# An antibody Fv against a DUF6455 domain

A phenylalanine, set beside a proline in a helix, stood out at the site chosen on the DUF6455 domain-containing protein of Shimia gijangensis. All complexes described here were modeled, and all binding outcomes are predictions drawn from them.

Target sequence: MKDVKKPKGYIGLMERMAEHMGIDLTQCQDELGISPFTIERMMEKCSACGESADCVSILSQPQTADSEQPPSYCCNRKVLMHLARSTAKSD

Starting Fv: VH: EVQLVESGAEVKKPGASVKVSCKASGYTFTGYFIHWVRQAPGQRLEWMGWINPYRGRTKYSQKFQDRVTITRDTSASTAYMELSSLRSEDTAIYYCARLVSDLDFETARLIILTLDYWGQGTLVTVSS VL: QSALTQPASVSGSPGQSITISCTGTSSEIGDHNYVSWFQQHPGKAPKLMLYDVSKRASGVSSRFSGSKSGNTASLTISGLQAEDEADYYCSSRAKKGRWVFGGGTKLTVL

Modelled complex:
Amino acid sequence: MKDVKKPKGYIGLMERMAEHMGIDLTQCQDELGISPFTIERMMEKCSACGESADCVSILSQPQTADSEQPPSYCCNRKVLMHLARSTAKSD
Amino acid sequence: EVQLVESGAEVKKPGASVKVSCKASGYTFTGYFIHWVRQAPGQRLEWMGWINPYRGRTKYSQKFQDRVTITRDTSASTAYMELSSLRSEDTAIYYCARLVSDLDFETARLIILTLDYWGQGTLVTVSS
Amino acid sequence: QSALTQPASVSGSPGQSITISCTGTSSEIGDHNYVSWFQQHPGKAPKLMLYDVSKRASGVSSRFSGSKSGNTASLTISGLQAEDEADYYCSSRAKKGRWVFGGGTKLTVL
């Protein structure tokens, strides 16, 4: 039986994007009941993204009101937007 | 075949603690939350809390949060529930249950979220 | 945390249909579809029957169906059989990642 694992070559851009958007990814995952396998799938999608250089450039910028939206090319855009809305409703 | 096998029945005195185990097999243990649910004789099911075994994070019912601790040992594929300062009203069957969760990436919605497999239950009796 | 509201008991004759209700708040029922139904025979662990309001678990008869309107979810059992006599519980995800069960309904088949 294998454990949930980070994909080979994953450099953490999804977590950085979530942080940039103001999302506590772990809290959102746990409170919404999102499985660790779904997080693994999100990392896999991010590892296969061809826009990592542009993503890194965005993440080097200060947070703004526009930081609540990932770039349009992000494979995890819809999921991250959902998490951002759920975090905004917390308390 | 997915199985959750709980530890055997316990008899305790008031003020003691009990620790119930839930050994998982037939699936990747770290991929699924484990919930703990109890049922006093003739009473309803009562949610106590869950653990995400991947990193060990927990959430507890407000009723139990001061007395319950849920842990896991990933190398043994086992979750544990410990209830302290036992009272006679803690006499109950304690169940573990697996949370299955699946998210549709196109809609960003959970399309499965439920407790699909349950342990056989552990009777804890608290008496003088 | 309050239990979801279910009738304490319902009864029906073999071959008839019965419906069990489960009422909560908008955050528990109305605003999402994470309602499950469990069957429990005496001395046994709960068994998942329905999830996500209306989806049947593997191996569950099509006689079991589910629906939701507003803050009330419903379990309907058609073609009632003797083995359906059991306790039935709904469950749902509540605020802040907490969970809640209904108070339970005893189904008697007469």

That phenylalanine, target F37, lay between acidic D30 and E31 and a helical surface that included M42 and V79. Numbering is sequential along each chain. Each mutant was made from, and compared with, the baseline, the best design up to that point.

(1) Heavy-chain R57A and K59Q replaced residues salt-bridged to target D30 and E31, respectively. Heavy-chain L103I altered a contact with target I34 and T38, and light-chain G97A a marginal one with E31. Predicted affinity was lower. The isoleucine added target V79 and the light-chain alanine packed against E31, but both salt bridges disappeared, which probably outweighed these gains.

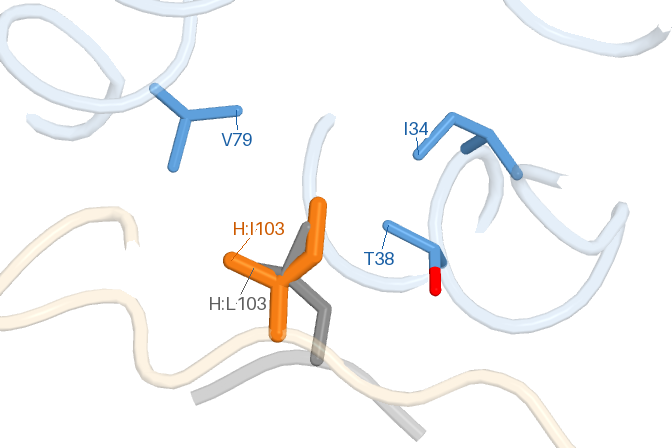
Heavy-chain L103I, with the old side chain gray, the new one orange and target I34, T38 and V79 blue. Each close-up shows one of several predicted models, with close polar atoms joined by dashes; the text follows the consensus of the predictions, so the two can differ.

(2) Heavy-chain A108W enlarged an alanine resting on target K78, V79 and H82. It came with heavy-chain G26P, which had no stable contact, and light-chain G97R, near target E31. The mutant was predicted to bind far more weakly. No reliable pose emerged; tryptophan may have been too large for the alanine's space.

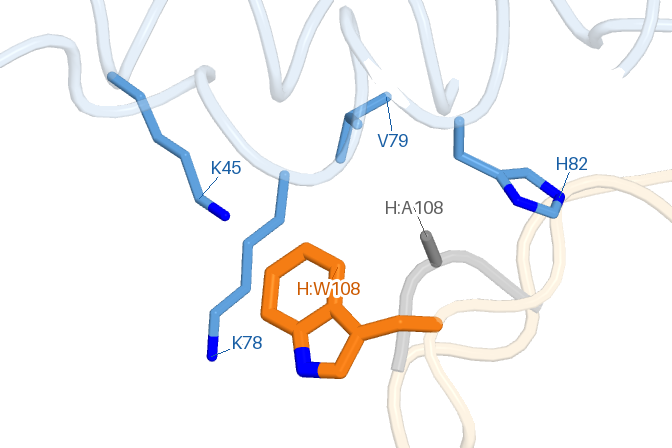
Heavy-chain A108W with target K45, K78, V79 and H82.

(3) Heavy-chain S101Q and E106R changed residues hydrogen-bonded to target G33 and K78, respectively. Heavy-chain F33L changed a contact with target D30, and G31S a glycine grazing P36 and F37. Together they were predicted to impair binding severely. The complex could not be modeled confidently, though glutamine may have been too long to replace serine against the target backbone.

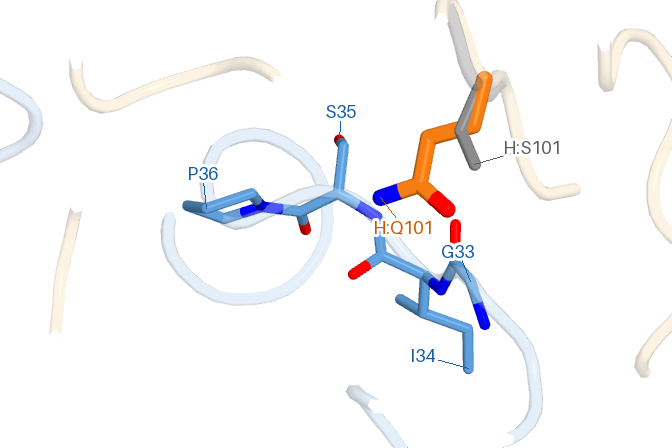
Heavy-chain S101Q, overlaid on the baseline pose, with target G33, I34 and S35.

(4) Heavy-chain S101V removed the hydroxyl bonded to the target G33 backbone, and heavy-chain F29Y altered a residue that brushed target M1. Predicted affinity was much lower. No dependable pose was found. Valine has no side-chain hydrogen-bond donor, a plausible cause, although it was not tested alone.

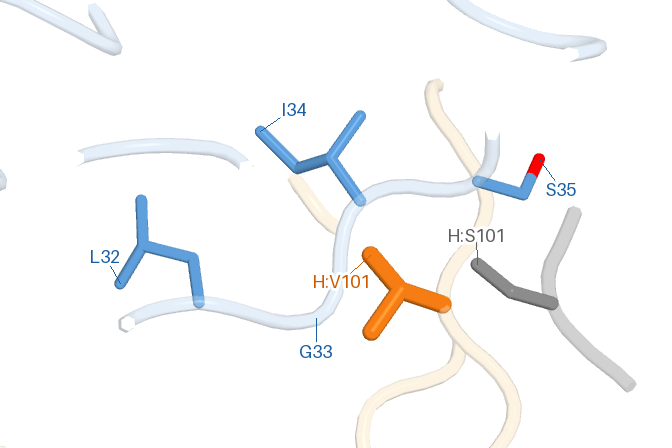
Heavy-chain S101V with target L32, G33, I34 and S35.

(5) Heavy-chain F105N replaced a ring lying across target T38, R41, M42, K45 and V79, while light-chain K96L changed a lysine close to E31. Much weaker binding was predicted. The pose became uncertain, perhaps because a small amide could not cover the nonpolar surface beneath the ring.

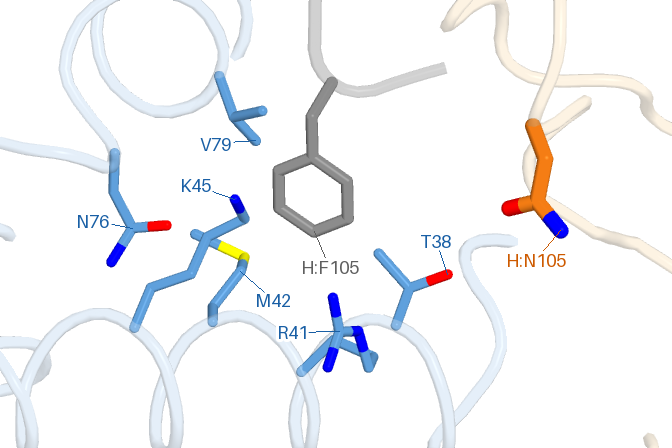
Heavy-chain F105N, overlaid on the baseline pose, with target R41, M42, K45 and V79.

(6) Heavy-chain R55S shortened an arginine with no stable contact, and heavy-chain A108G removed the methyl resting on target K78, V79 and H82. The pair was predicted to improve binding, and both edits entered the baseline. The serine hydrogen-bonded to target D3, while the glycine kept only faint contacts. Heavy-chain D102 gained a salt bridge to target R41, heavy-chain F33 shifted from D30 to P36, and heavy-chain K59 lost its bridge to E31. The new polar contacts may have outweighed the losses.

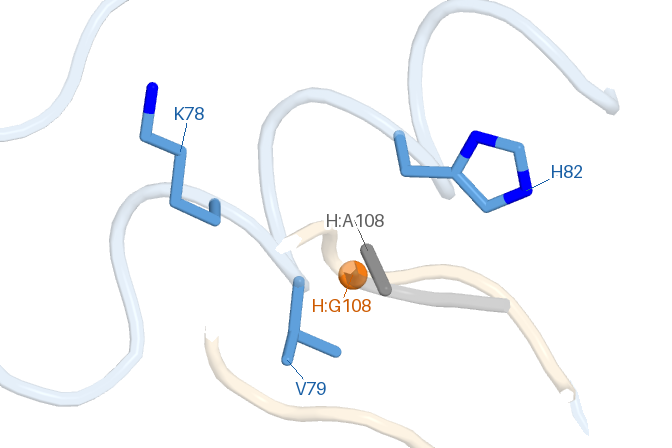
Heavy-chain A108G with target K78, V79 and H82.

(7) Heavy-chain T28R changed a threonine against target F37, and heavy-chain R57N an arginine that touched T26 and salt-bridged D30. Predicted affinity was essentially unchanged, so the baseline stood. The new arginine paired with target E40 and the asparagine hydrogen-bonded to D30, which may have compensated for the lost bridge.

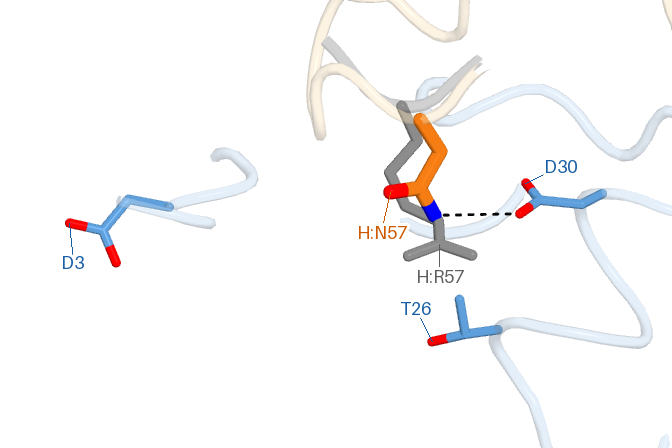
Heavy-chain R57N with target D3, T26 and D30.

(8) Heavy-chain W50Y replaced a ring against target D30, and light-chain K96H a lysine skimming E31. The mutant was predicted to bind about as tightly as the baseline and was not kept. Tyrosine hydrogen-bonded to the target D30 backbone, while histidine remained peripheral. Packing lost elsewhere, on target V4, P36 and F37, may have offset the gain.

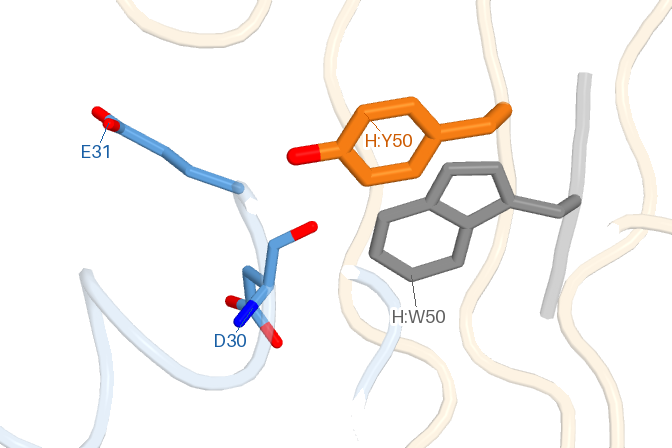
Heavy-chain W50Y with target D30 and E31.

(9) Heavy-chain F33N, D102E and G108A altered, respectively, packing on target P36, the salt bridge to R41 and faint contacts around V79. Heavy-chain I112T changed a residue with no stable contact. Predicted affinity was far lower. No trustworthy pose remained. The starting design had accommodated the alanine, so the missing ring or lengthened acid seemed likelier causes.

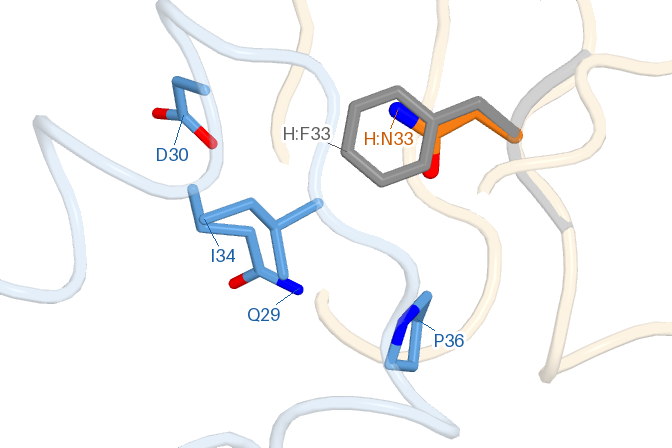
Heavy-chain F33N, overlaid on the baseline pose, with target D30, I34 and P36.

(10) Heavy-chain Y32A removed a ring from target F37, and heavy-chain F33Y added a hydroxyl to the ring on P36. Light-chain R93H replaced an arginine bonded to the target L32 backbone. This mutant was predicted to bind more tightly and became the baseline. The tyrosine packed against target D30 and G33 and hydrogen-bonded to D30, the histidine bonded to the E31 backbone, and the alanine made no stable contact. Heavy-chain G31 and S101 gained hydrogen bonds to target S35 and L32, respectively. This richer polar network probably helped, though no single edit could be credited.

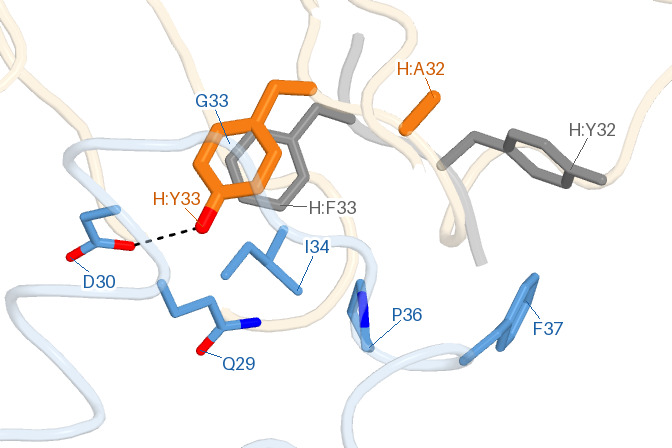
Heavy-chain F33Y and Y32A with target D30, G33, P36 and F37.

(11) Heavy-chain L103E and F105E put acids in place of residues covering target I34, T38, M42 and V79. Heavy-chain R57Q replaced an arginine now bridging target D3 and D30. The edits were predicted to impair binding greatly. Heavy-chain E103 paired with target K45, but heavy-chain E105 held no contact and the glutamine scarcely reached D30. Charge pairing apparently could not replace the lost packing and bridges.

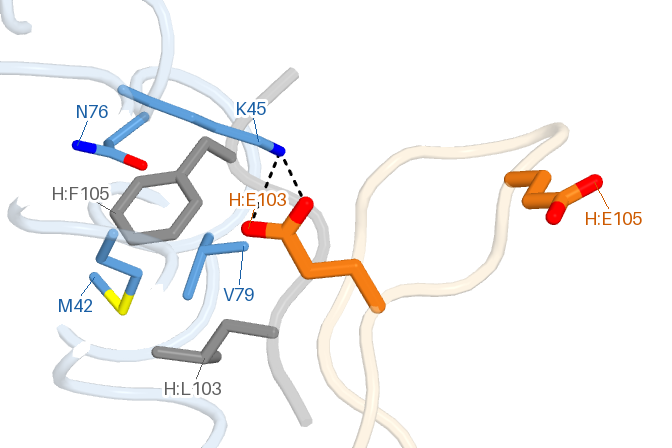
Heavy-chain F105E and L103E, with the old binder overlaid on the new pose, beside target M42, K45 and V79.

(12) Heavy-chain G31Y and S101Y enlarged small residues hydrogen-bonded to target S35 and L32, respectively. Heavy-chain T30I changed a residue grazing target P36 and F37, and W50H the ring on D30. Binding was predicted to be far weaker. No confident complex formed, possibly because the tyrosines crowded the target loop.

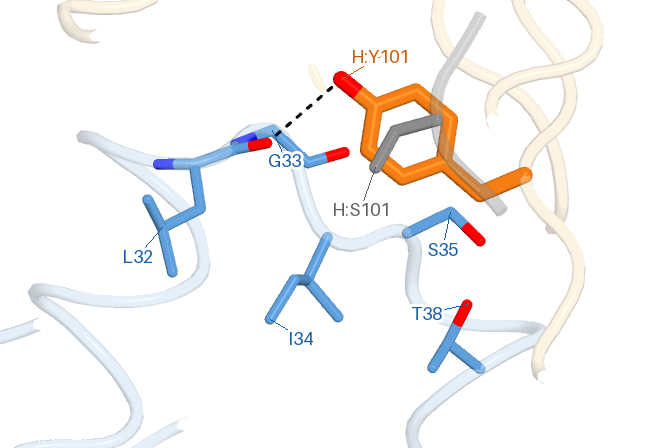
Heavy-chain S101Y with target L32, G33, I34 and S35.

(13) Heavy-chain T107D and G108Q changed residues in light contact with target K78, and light-chain G97R a glycine near E31. Predicted affinity was sharply lower. The arginine salt-bridged target E31, but neither new heavy-chain residue engaged firmly. Heavy-chain R109 and L110 lost their packing on target H82 and L32, suggesting that the CDR-H3 loop had been disturbed.

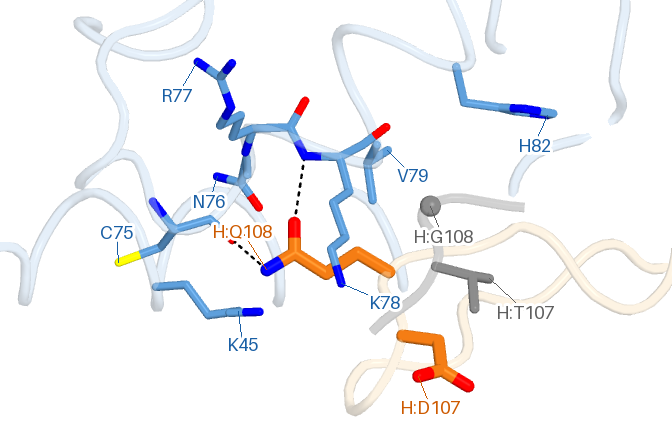
Heavy-chain G108Q and T107D with target N76, K78, V79 and H82.

(14) Heavy-chain F105G removed the ring over target M42 and V79. Heavy-chain Y54L changed a residue against target D3, V4 and P36, and S55N one against D3. The mutant was predicted to bind much more weakly. The glycine only brushed target K45, the leucine kept only P36, and the asparagine lost contact. The missing phenylalanine was the likeliest cause, as in mutants 5 and 11.

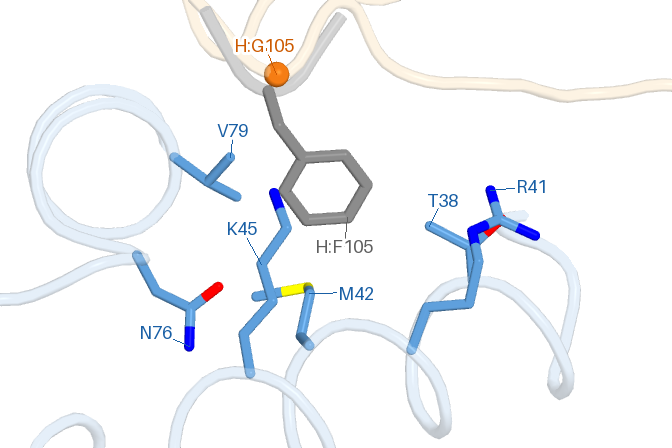
Heavy-chain F105G with target T38, R41, M42, K45 and V79.

(15) Heavy-chain Y54N, R57Y and R109P altered, respectively, packing around target V4, salt bridges to D3 and D30, and packing on H82. Light-chain K96R lay near target E31. A large loss of affinity was predicted. Without a reliable pose, the effects of lost charge, lost packing and a proline in CDR-H3 could not be separated.

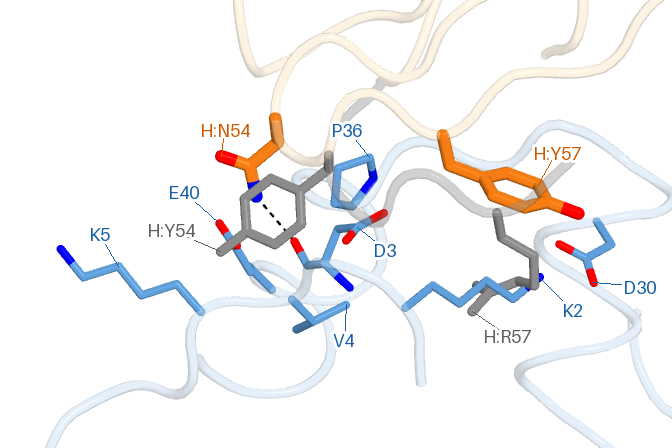
Heavy-chain R57Y and Y54N with target D3, V4, D30 and P36.

(16) Heavy-chain T30V changed a residue skimming target P36 and F37, and light-chain G97L one skimming E31. The pair was predicted to impair binding. Valine stayed marginal, leucine made no stable contact, and heavy-chain L103 lost its packing on target I34. These small shifts did not clearly explain the result.

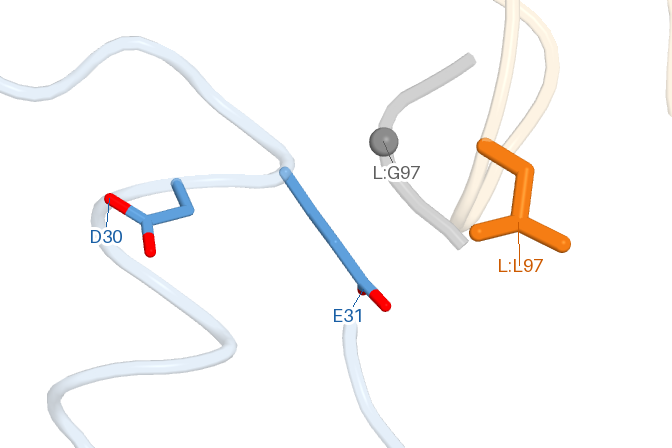
Light-chain G97L with target D30 and E31.

(17) Heavy-chain T30I, G31S and Y54L changed residues facing target P36 and its surroundings, including the glycine bonded to S35. Heavy-chain E106L replaced a glutamate whose backbone bonded to target K78. Predicted affinity was higher, and all four edits were kept. The serine retained the backbone bond to target S35 and added packing on F37, while heavy-chain L54 covered D3, V4 and P36. The other new side chains remained marginal. The added packing may have helped, but the contacts explained little. T30I, G31S and Y54L had each appeared in a mutant predicted to bind far more weakly, showing how much the accompanying edits mattered.

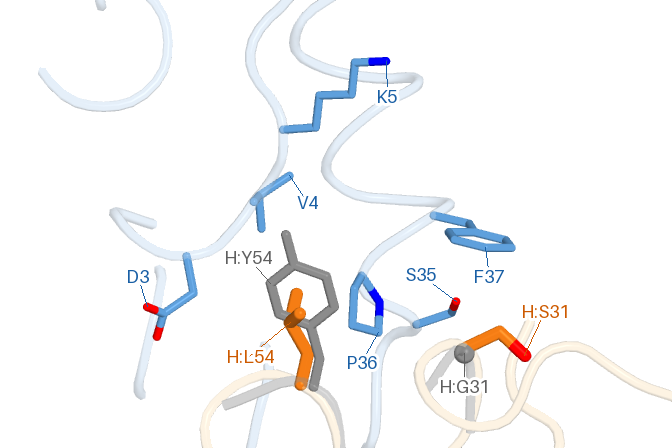
Heavy-chain Y54L and G31S with target D3, V4, S35, P36 and F37.

Mutant 17 was the best design overall, with a confidently modeled interface and a far higher predicted affinity than the start. It carried heavy-chain T30I, G31S, Y32A, F33Y, Y54L, R55S, E106L and A108G, plus light-chain R93H.

Final Fv: VH: EVQLVESGAEVKKPGASVKVSCKASGYTFISAYIHWVRQAPGQRLEWMGWINPLSGRTKYSQKFQDRVTITRDTSASTAYMELSSLRSEDTAIYYCARLVSDLDFLTGRLIILTLDYWGQGTLVTVSS VL: QSALTQPASVSGSPGQSITISCTGTSSEIGDHNYVSWFQQHPGKAPKLMLYDVSKRASGVSSRFSGSKSGNTASLTISGLQAEDEADYYCSSHAKKGRWVFGGGTKLTVL

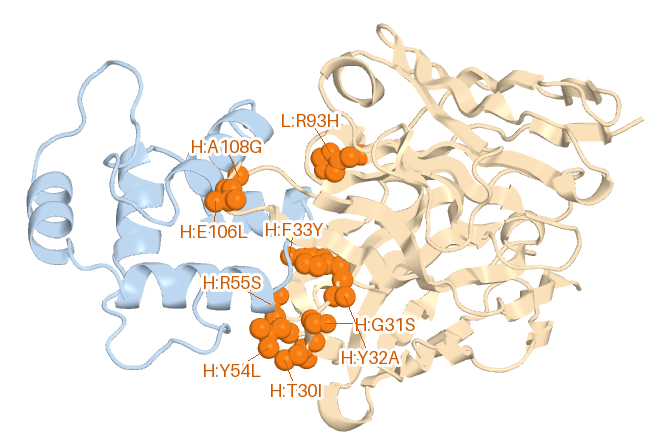
The final complex, with the target pale blue, the binder pale orange and side chains that differ from the start as orange spheres.

Although edits were never tested singly, the predictions favored hydrophobic cover for target I34, T38, M42 and V79, supplied by heavy-chain L103 and F105, with heavy-chain D102 pairing with the nearby R41. Target D30 suited hydrogen-bond donors and positive charge, from heavy-chain Y33 and R57, with heavy-chain W50 packed alongside. The target backbone from E31 to G33 suited compact donors, namely heavy-chain S101 and light-chain H93. Small heavy-chain T28 and S31 sufficed at target F37, and heavy-chain L54 at V4 and P36.

The predictions disfavored mutants that lost the ring at heavy-chain 33 or 105, replaced heavy-chain S101, placed a bulky residue at heavy-chain 108 or enlarged light-chain G97. New salt bridges did not rescue mutants that had lost nonpolar packing.